# Nanobody mutations against a Pseudomonas DRBM domain-containing protein

A helical glutamate, surrounded by the nanobody's CDR2 loop, marks this site on a Pseudomonas DRBM domain-containing protein. Nearby, a target strand pairs with the CDR3 backbone. All structures and binding effects here are predictions, and none has been measured.

Target sequence: MSLLLDRYYSHEIALEEGLTAYVHCDWINSEPGHVASEARIVVRQGDTENQIGRIKGPIQRDDANEQGTKIAEAWYAKQKGLTTE

Starting nanobody: EVQLVESGGGLVQPGGSLRLSCAASGRTSSTRLMAWFRQAPGQEREFVAGIGLGGVIKLYADSVRGRFTNSRDNSKNTLYLQMNSLRAEDTAVYYCAAFGSLGALDKLRPDEAKYWGQGTLVTVSS

Computed backbone of the complex, before any changes:
Amino acid sequence: MSLLLDRYYSHEIALEEGLTAYVHCDWINSEPGHVASEARIVVRQGDTENQIGRIKGPIQRDDANEQGTKIAEAWYAKQKGLTTE
Amino acid sequence: EVQLVESGGGLVQPGGSLRLSCAASGRTSSTRLMAWFRQAPGQEREFVAGIGLGGVIKLYADSVRGRFTNSRDNSKNTLYLQMNSLRAEDTAVYYCAAFGSLGALDKLRPDEAKYWGQGTLVTVSS
Repeated sequence: MSLLLDRYYSHEIALEEGLTAYVHCDWINSEPGHVASEARIVVRQGDTENQIGRIKGPIQRDDANEQGTKIAEAWYAKQKGLTTE
Repeated sequence: EVQLVESGGGLVQPGGSLRLSCAASGRTSSTRLMAWFRQAPGQEREFVAGIGLGGVIKLYADSVRGRFTNSRDNSKNTLYLQMNSLRAEDTAVYYCAAFGSLGALDKLRPDEAKYWGQGTLVTVSS
């Protein structure tokens, strides 16, 4: 089974082969896909997962995915020693 | 499948400006890095500028740094290249390219691109 066993992550960001980031939303009032009370950004490498960021809600799914993508890119750039603008 | 269409090329005098656009359509969520390349007659395609899907990572070739700015508008799935202080050596066909992961940043090679546009011609001449 995948370490991400459910459908709760709202976005998957392929960083490179074997390294993927995910946006995990905590949906308010059991209404998946509407508004999250928070979102966690998690990086998966093999069987290992590490949280690299957090977005405080309330936040809409698309906004959480957009912000999470920026967090994952910034994290990845830092790991590679790249300068960001 | 992703389709890329460049526009905005044309004839401009040295010192002038142009803004290129690359409209992306199709399954754009499968791409993580987009880039501009250019090819002058008799030369190999060379990297100009790259940008990540989130707009956080922006890279430029040394020859254009400070003169060119790339950006993207995710609501329109469009990548832009603002070219200022144009020089004759900037004359080339400019191509938009898309890559499936950020790992391509290590190489910035044309053969790593998954999708290419057809190109837009920029001519810088008196």

Numbering is sequential along each chain. The glutamate is target Glu73. Each mutant is made from and compared with the parent, the best nanobody so far.

## Gly52Asp/Leu53Arg/Ser101Asp

This mutant is computed to be strongly unfavorable, with no reliable pose. In the parent, Leu53 rests on target Thr69, while Gly52 and Ser101 graze target Glu73 and Glu16, respectively. Aspartates beside these glutamates probably suffer repulsion.

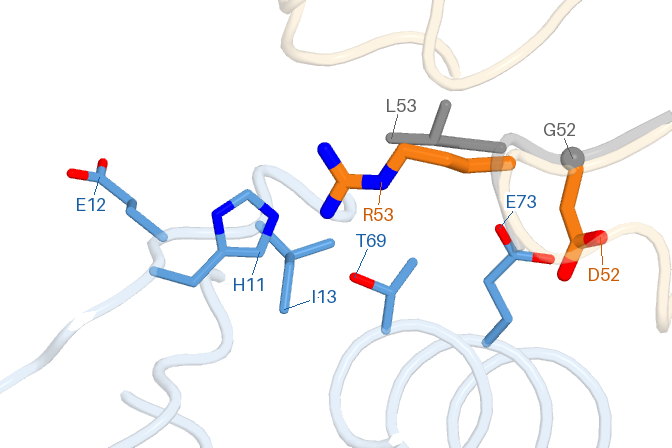
Leu53Arg and Gly52Asp overlaid on the parent pose near target Thr69 and Glu73, with old side chains gray, new ones orange and target residues blue. Only one of the repeated predictions is pictured each time, with dashes for its possible hydrogen bonds; the text follows the consensus of the predictions, so the two can differ.

## Gly52Asp/Gly54Phe

The pair is computed to be highly unfavorable and cannot be placed confidently. The parent's Gly54 backbone hydrogen-bonds to target Lys70 and Glu73. A phenyl ring may crowd that close approach, although Asp52 is again a suspect.

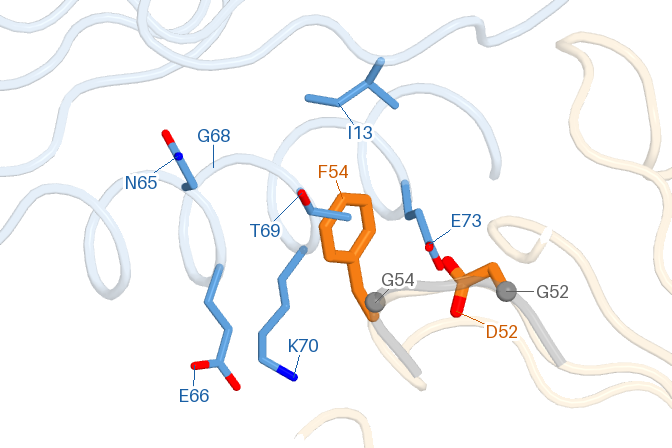
Gly54Phe and Gly52Asp on the parent pose, near target Lys70 and Glu73.

## Gly55Ala/Ile57Asn

A large unfavorable effect is computed, and the pose is uncertain. Gly55 only brushes target Glu73, whereas Ile57 lies against Glu73 and Ala77 of the target helix. Polar asparagine plausibly covers this surface poorly.

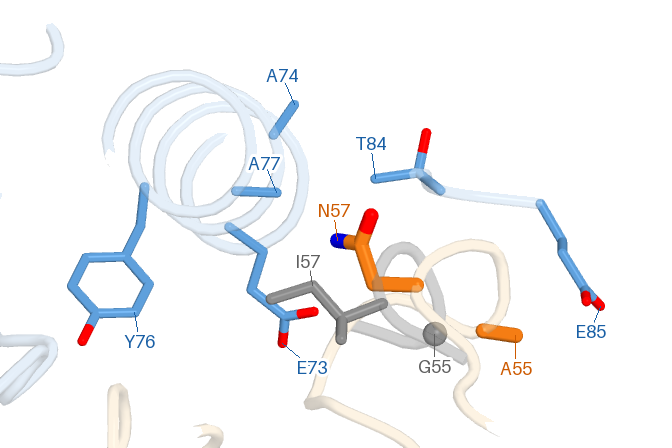
Ile57Asn and Gly55Ala on the parent pose, near target Glu73 and Ala77.

## Gly52Ser/Ser101Thr

This pair is computed to be strongly favorable and becomes the parent. Ser52 hydrogen-bonds to and packs against target Glu73, which glycine hardly reached. Thr101, a methyl larger than serine, settles against target Ala14 and Glu16. These snug additions apparently outweigh losing Leu53's packing on target Thr69 and Gly54's bond to target Lys70, though their shares cannot be separated.

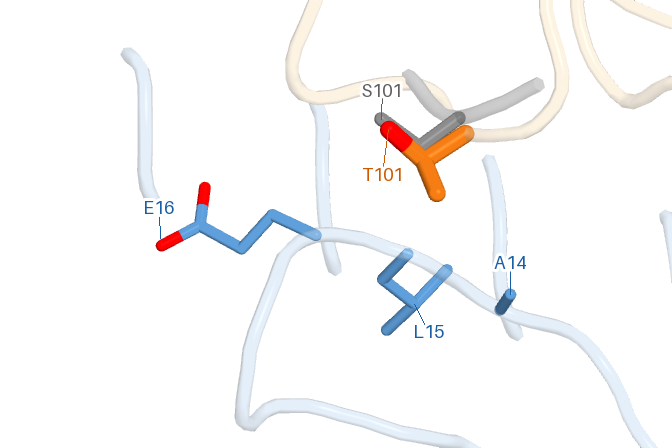
Ser101Thr beside target Ala14, Leu15 and Glu16.

## Ser52Asn/Gly54Arg

The computed result is very unfavorable, with no dependable pose. Both original residues hydrogen-bond to target Glu73. Asparagine may be too long to replace serine, and arginine, despite its complementary charge, may not fit the turn.

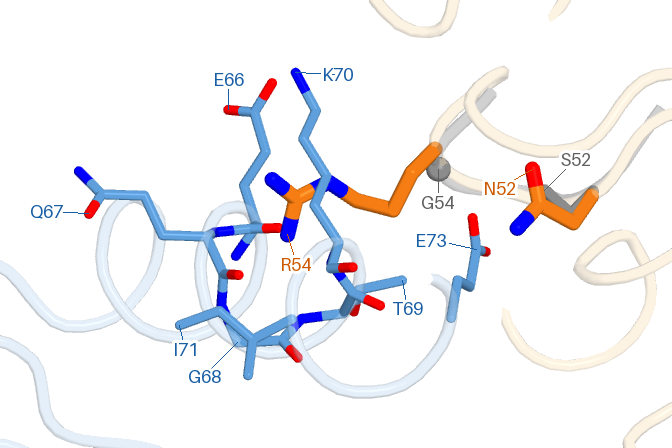
Gly54Arg and Ser52Asn on the parent pose, near target Lys70 and Glu73.

## Thr31Ile/Ser52Gly/Thr101Gly

Together these are computed to be strongly unfavorable. Gly52 gives up the hydrogen bond to target Glu73, and Gly101 the packing on target Ala14 and Glu16. Position 31 makes no lasting contact either way. Ile57 regains a backbone bond to target Glu73, which seems not to replace the missing side chains.

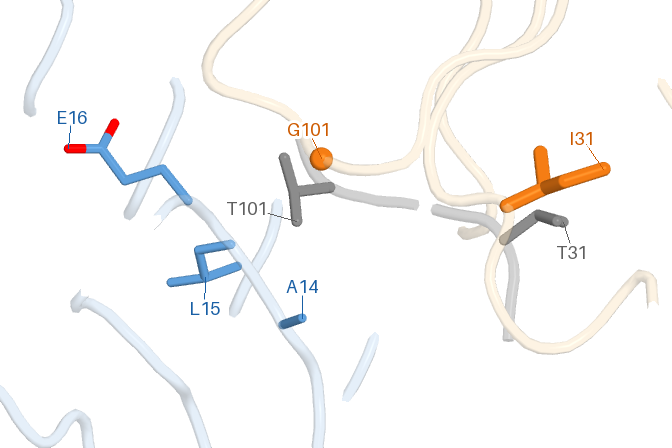
Thr101Gly and Thr31Ile, with target Ala14, Leu15 and Glu16.

## Ile57Asn/Leu102Trp/Gly103Arg

This combination is computed to be highly unfavorable and yields no trustworthy pose. In the parent, Leu102 and Gly103 pair with the backbone of target Leu15, and Leu102 also packs on target Leu15 and Tyr76. Added bulk could disturb this, but Ile57's helix packing is at stake too.

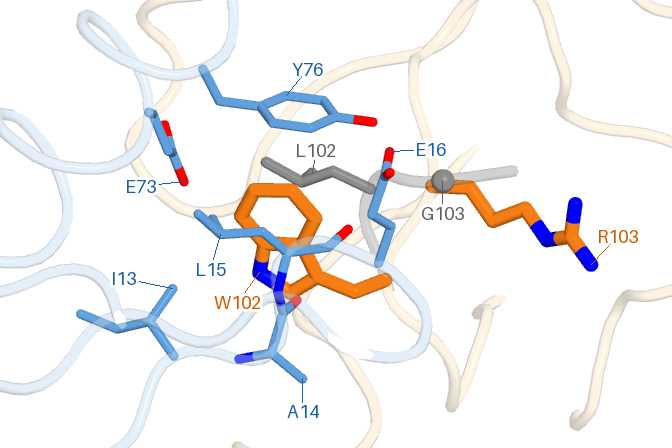
Leu102Trp and Gly103Arg on the parent pose, near target Leu15 and Tyr76.

## Gly54Arg/Leu59Ser

For this mutant the computed effect is strongly unfavorable, and placement is unreliable. Leu59 has no persistent target contact, so suspicion falls on replacing Gly54, whose backbone bonds to target Glu73.

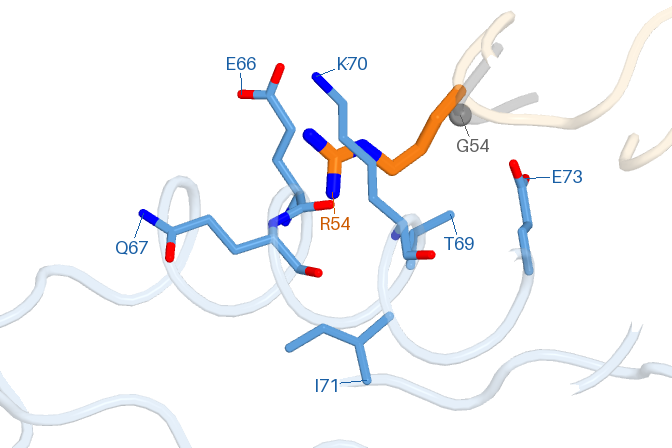
Gly54Arg on the parent pose, near target Lys70 and Glu73.

## Val56Pro/Asp106Glu

These mutations are computed to be very unfavorable, leaving the pose unresolved. Val56 packs on target Lys70, Glu73, Ala74 and Thr84, and its backbone bonds to target Glu73 and Glu85. Proline lacks an amide hydrogen, which could break that network. Glu106 retains the charge of Asp106, which forms a salt bridge with target Lys80 but lies near target Glu16.

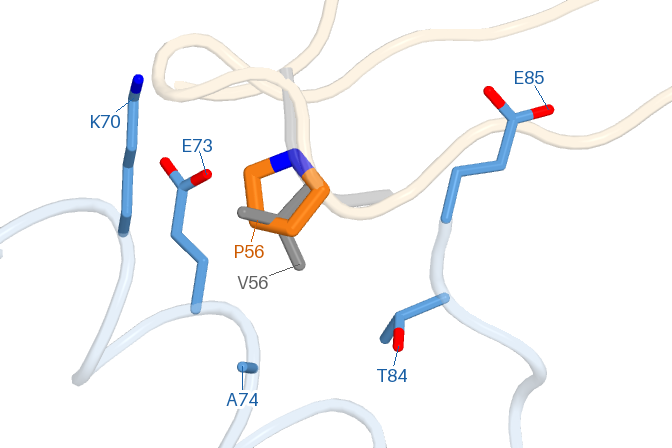
Val56Pro with target Lys70, Glu73, Ala74, Thr84 and Glu85.

## Thr101Tyr/Leu102Trp

The aromatic pair is computed to be strongly unfavorable. Trp102 packs on target Leu15, Glu73 and Tyr76, but leucine's backbone bond to Leu15 disappears, as does Gly103's. Tyr101 merely skims the strand that threonine packed against, and Arg32 and Ser52 also lose packing. The rings probably push CDR3 off the strand.

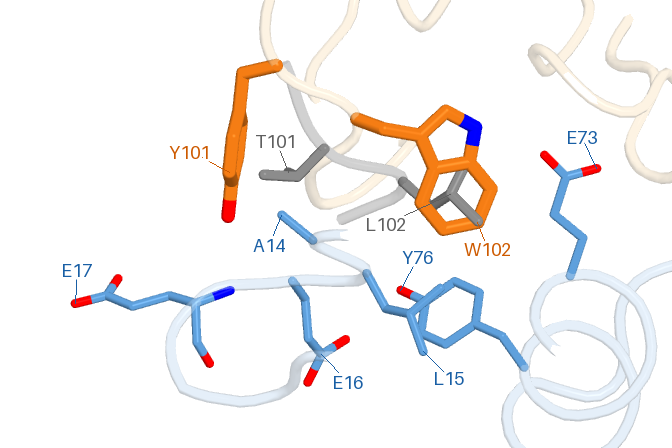
Leu102Trp and Thr101Tyr near target Ala14, Leu15, Glu16 and Tyr76.

## Ser52Glu/Gly54Asp

A large unfavorable change is computed, without a credible pose. Both positions hydrogen-bond to target Glu73 in the parent, so carboxylates here probably replace attraction with repulsion.

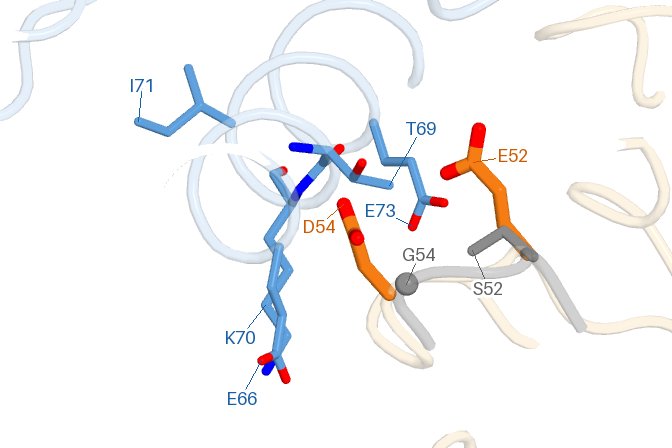
Gly54Asp and Ser52Glu on the parent pose, near target Lys70 and Glu73.

## Gly55Ser/Gly103Arg/Leu105Phe

This mutant is computed to be roughly neutral, and the parent stays. Ser55 loses glycine's backbone bond to target Glu73, while Phe105 packs on target Leu82, which leucine only grazed, and Arg32 reaches target Ala14. Gains and losses may cancel. Arg103 keeps the backbone bond to target Leu15, so this position can accommodate a long side chain.

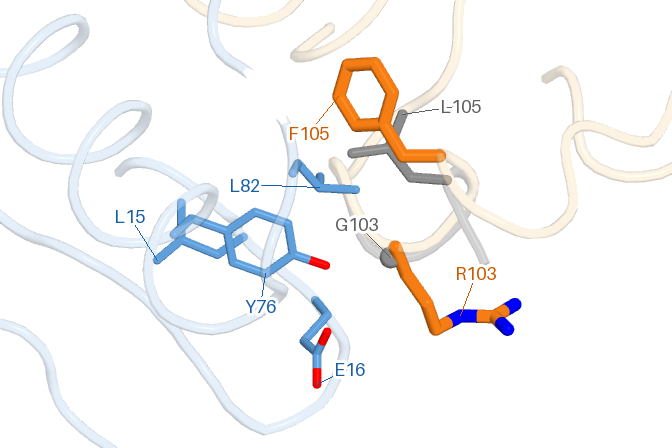
Gly103Arg and Leu105Phe near target Leu15, Tyr76 and Leu82.

## Arg32Gln/Glu112Asp

The pair is computed to be favorable and is carried forward. In CDR1, Gln32 keeps arginine's packing on target Ile13 and adds Ala14, while Leu102 gains a backbone bond to that alanine. Position 112 makes no steady contact, so a closer fit of the shorter glutamine is the likelier explanation.

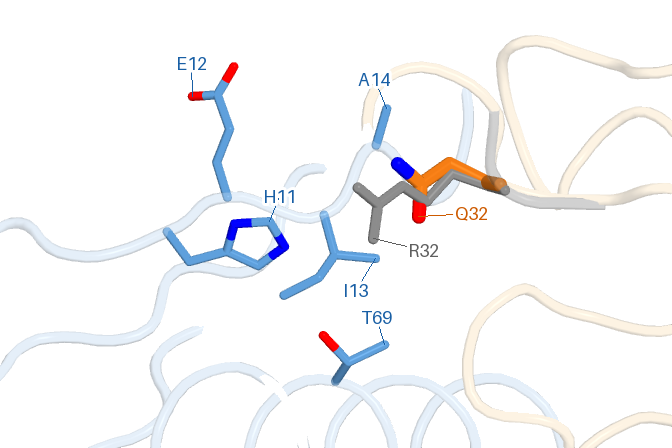
Arg32Gln beside target Ile13 and Ala14.

## Gln32Lys/Ile57Thr

The computed outcome is highly unfavorable, with no convincing pose. The parent packs Gln32 on target Ile13 and Ala14, and Ile57 on target Ala77. Since positively charged arginine was tolerated at 32, the smaller, more polar Thr57 may be the greater problem.

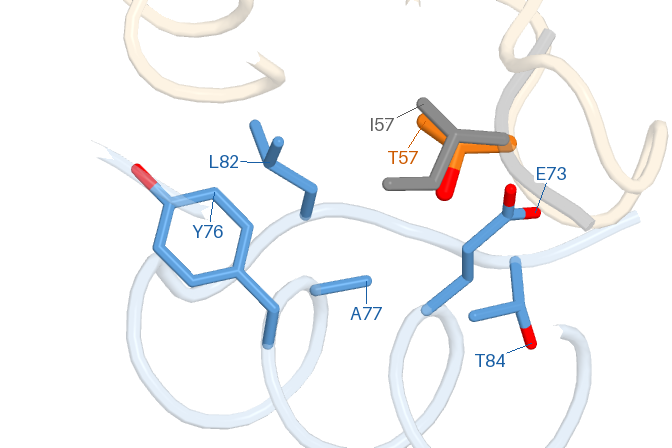
Ile57Thr near target Tyr76, Ala77 and Leu82.

## Leu33Gly/Phe99Leu

Little change is computed, and the parent is retained. Neither position touches the target steadily, before or after. Elsewhere, Leu105 leaves target Leu82, and Asp106 loses both its salt bridge to target Lys80 and its proximity to target Glu16, possibly offsetting effects.

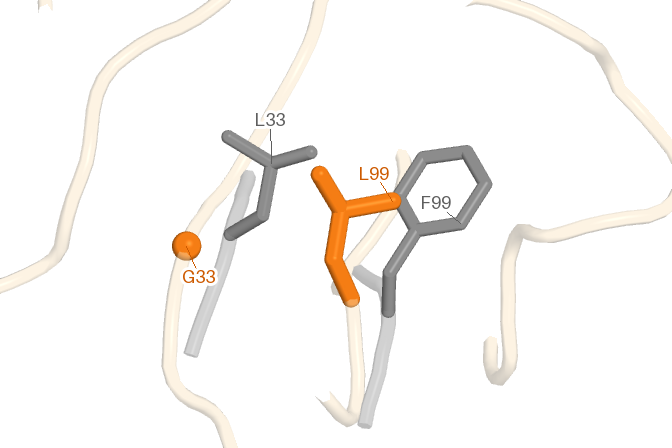
Leu33Gly and Phe99Leu, with no target residue close enough to draw.

## Leu33Gly/Asp106Lys/Asp111Glu

This mutant is computed to be favorable and replaces the parent. Lys106 gives up the salt bridge to target Lys80, but ends the like-charge clash with target Glu16 and packs along target Tyr76, Lys80 and Leu82. Ile57 gains contact with that leucine as Leu105 loses it. Positions 33 and 111 make no steady contact, so Lys106 is the probable contributor, though it is not tested alone.

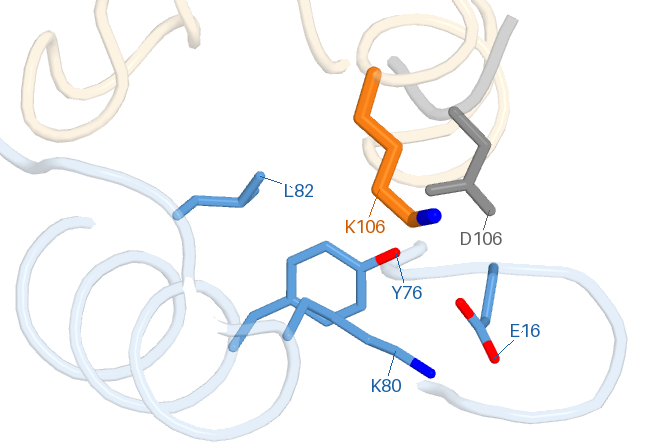
Asp106Lys among target Glu16, Tyr76, Lys80 and Leu82.

## The resulting nanobody

The best design carries Arg32Gln/Leu33Gly/Gly52Ser/Ser101Thr/Asp106Lys/Asp111Glu/Glu112Asp. It is computed to be far more favorable than the start, with a confidently predicted interface.

Final sequence: EVQLVESGGGLVQPGGSLRLSCAASGRTSSTQGMAWFRQAPGQEREFVAGISLGGVIKLYADSVRGRFTNSRDNSKNTLYLQMNSLRAEDTAVYYCAAFGTLGALKKLRPEDAKYWGQGTLVTVSS

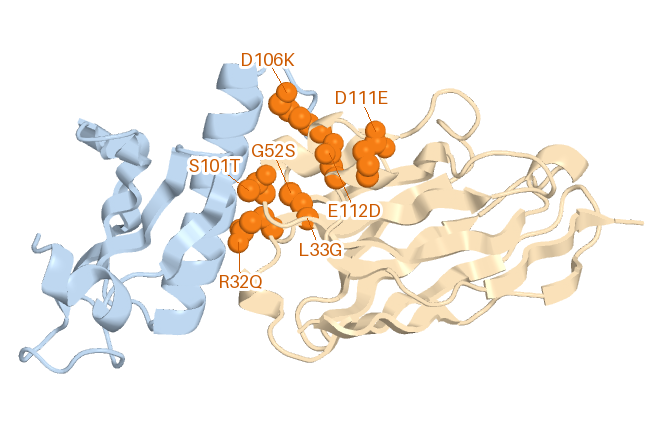
The final complex, with the target pale blue, the nanobody pale orange and side chains that differ from the start as orange spheres.

## What the target wants

At target Glu73, the predictions favor a compact CDR2 that offers hydrogen bonds from a small hydroxyl at 52 and the backbone of residues 53 to 56. Keep glycine at 54 and branched hydrophobic side chains at 56 and 57 to cover the helix.

Along the target strand from Ile13 to Glu16, they favor modest side chains, namely Gln32, Thr101 and Leu102, with backbone pairing from 102 and 103 intact. At 106, lysine's long chain appears to suit the patch around target Tyr76 and Leu82 better than aspartate.

The predictions argue against acids facing target Glu73 or Glu16, bulk at 54, proline at 56, polar residues at 57 and paired aromatics at 101 and 102. Each of these rests on combined mutations, so the individual preferences remain inferences.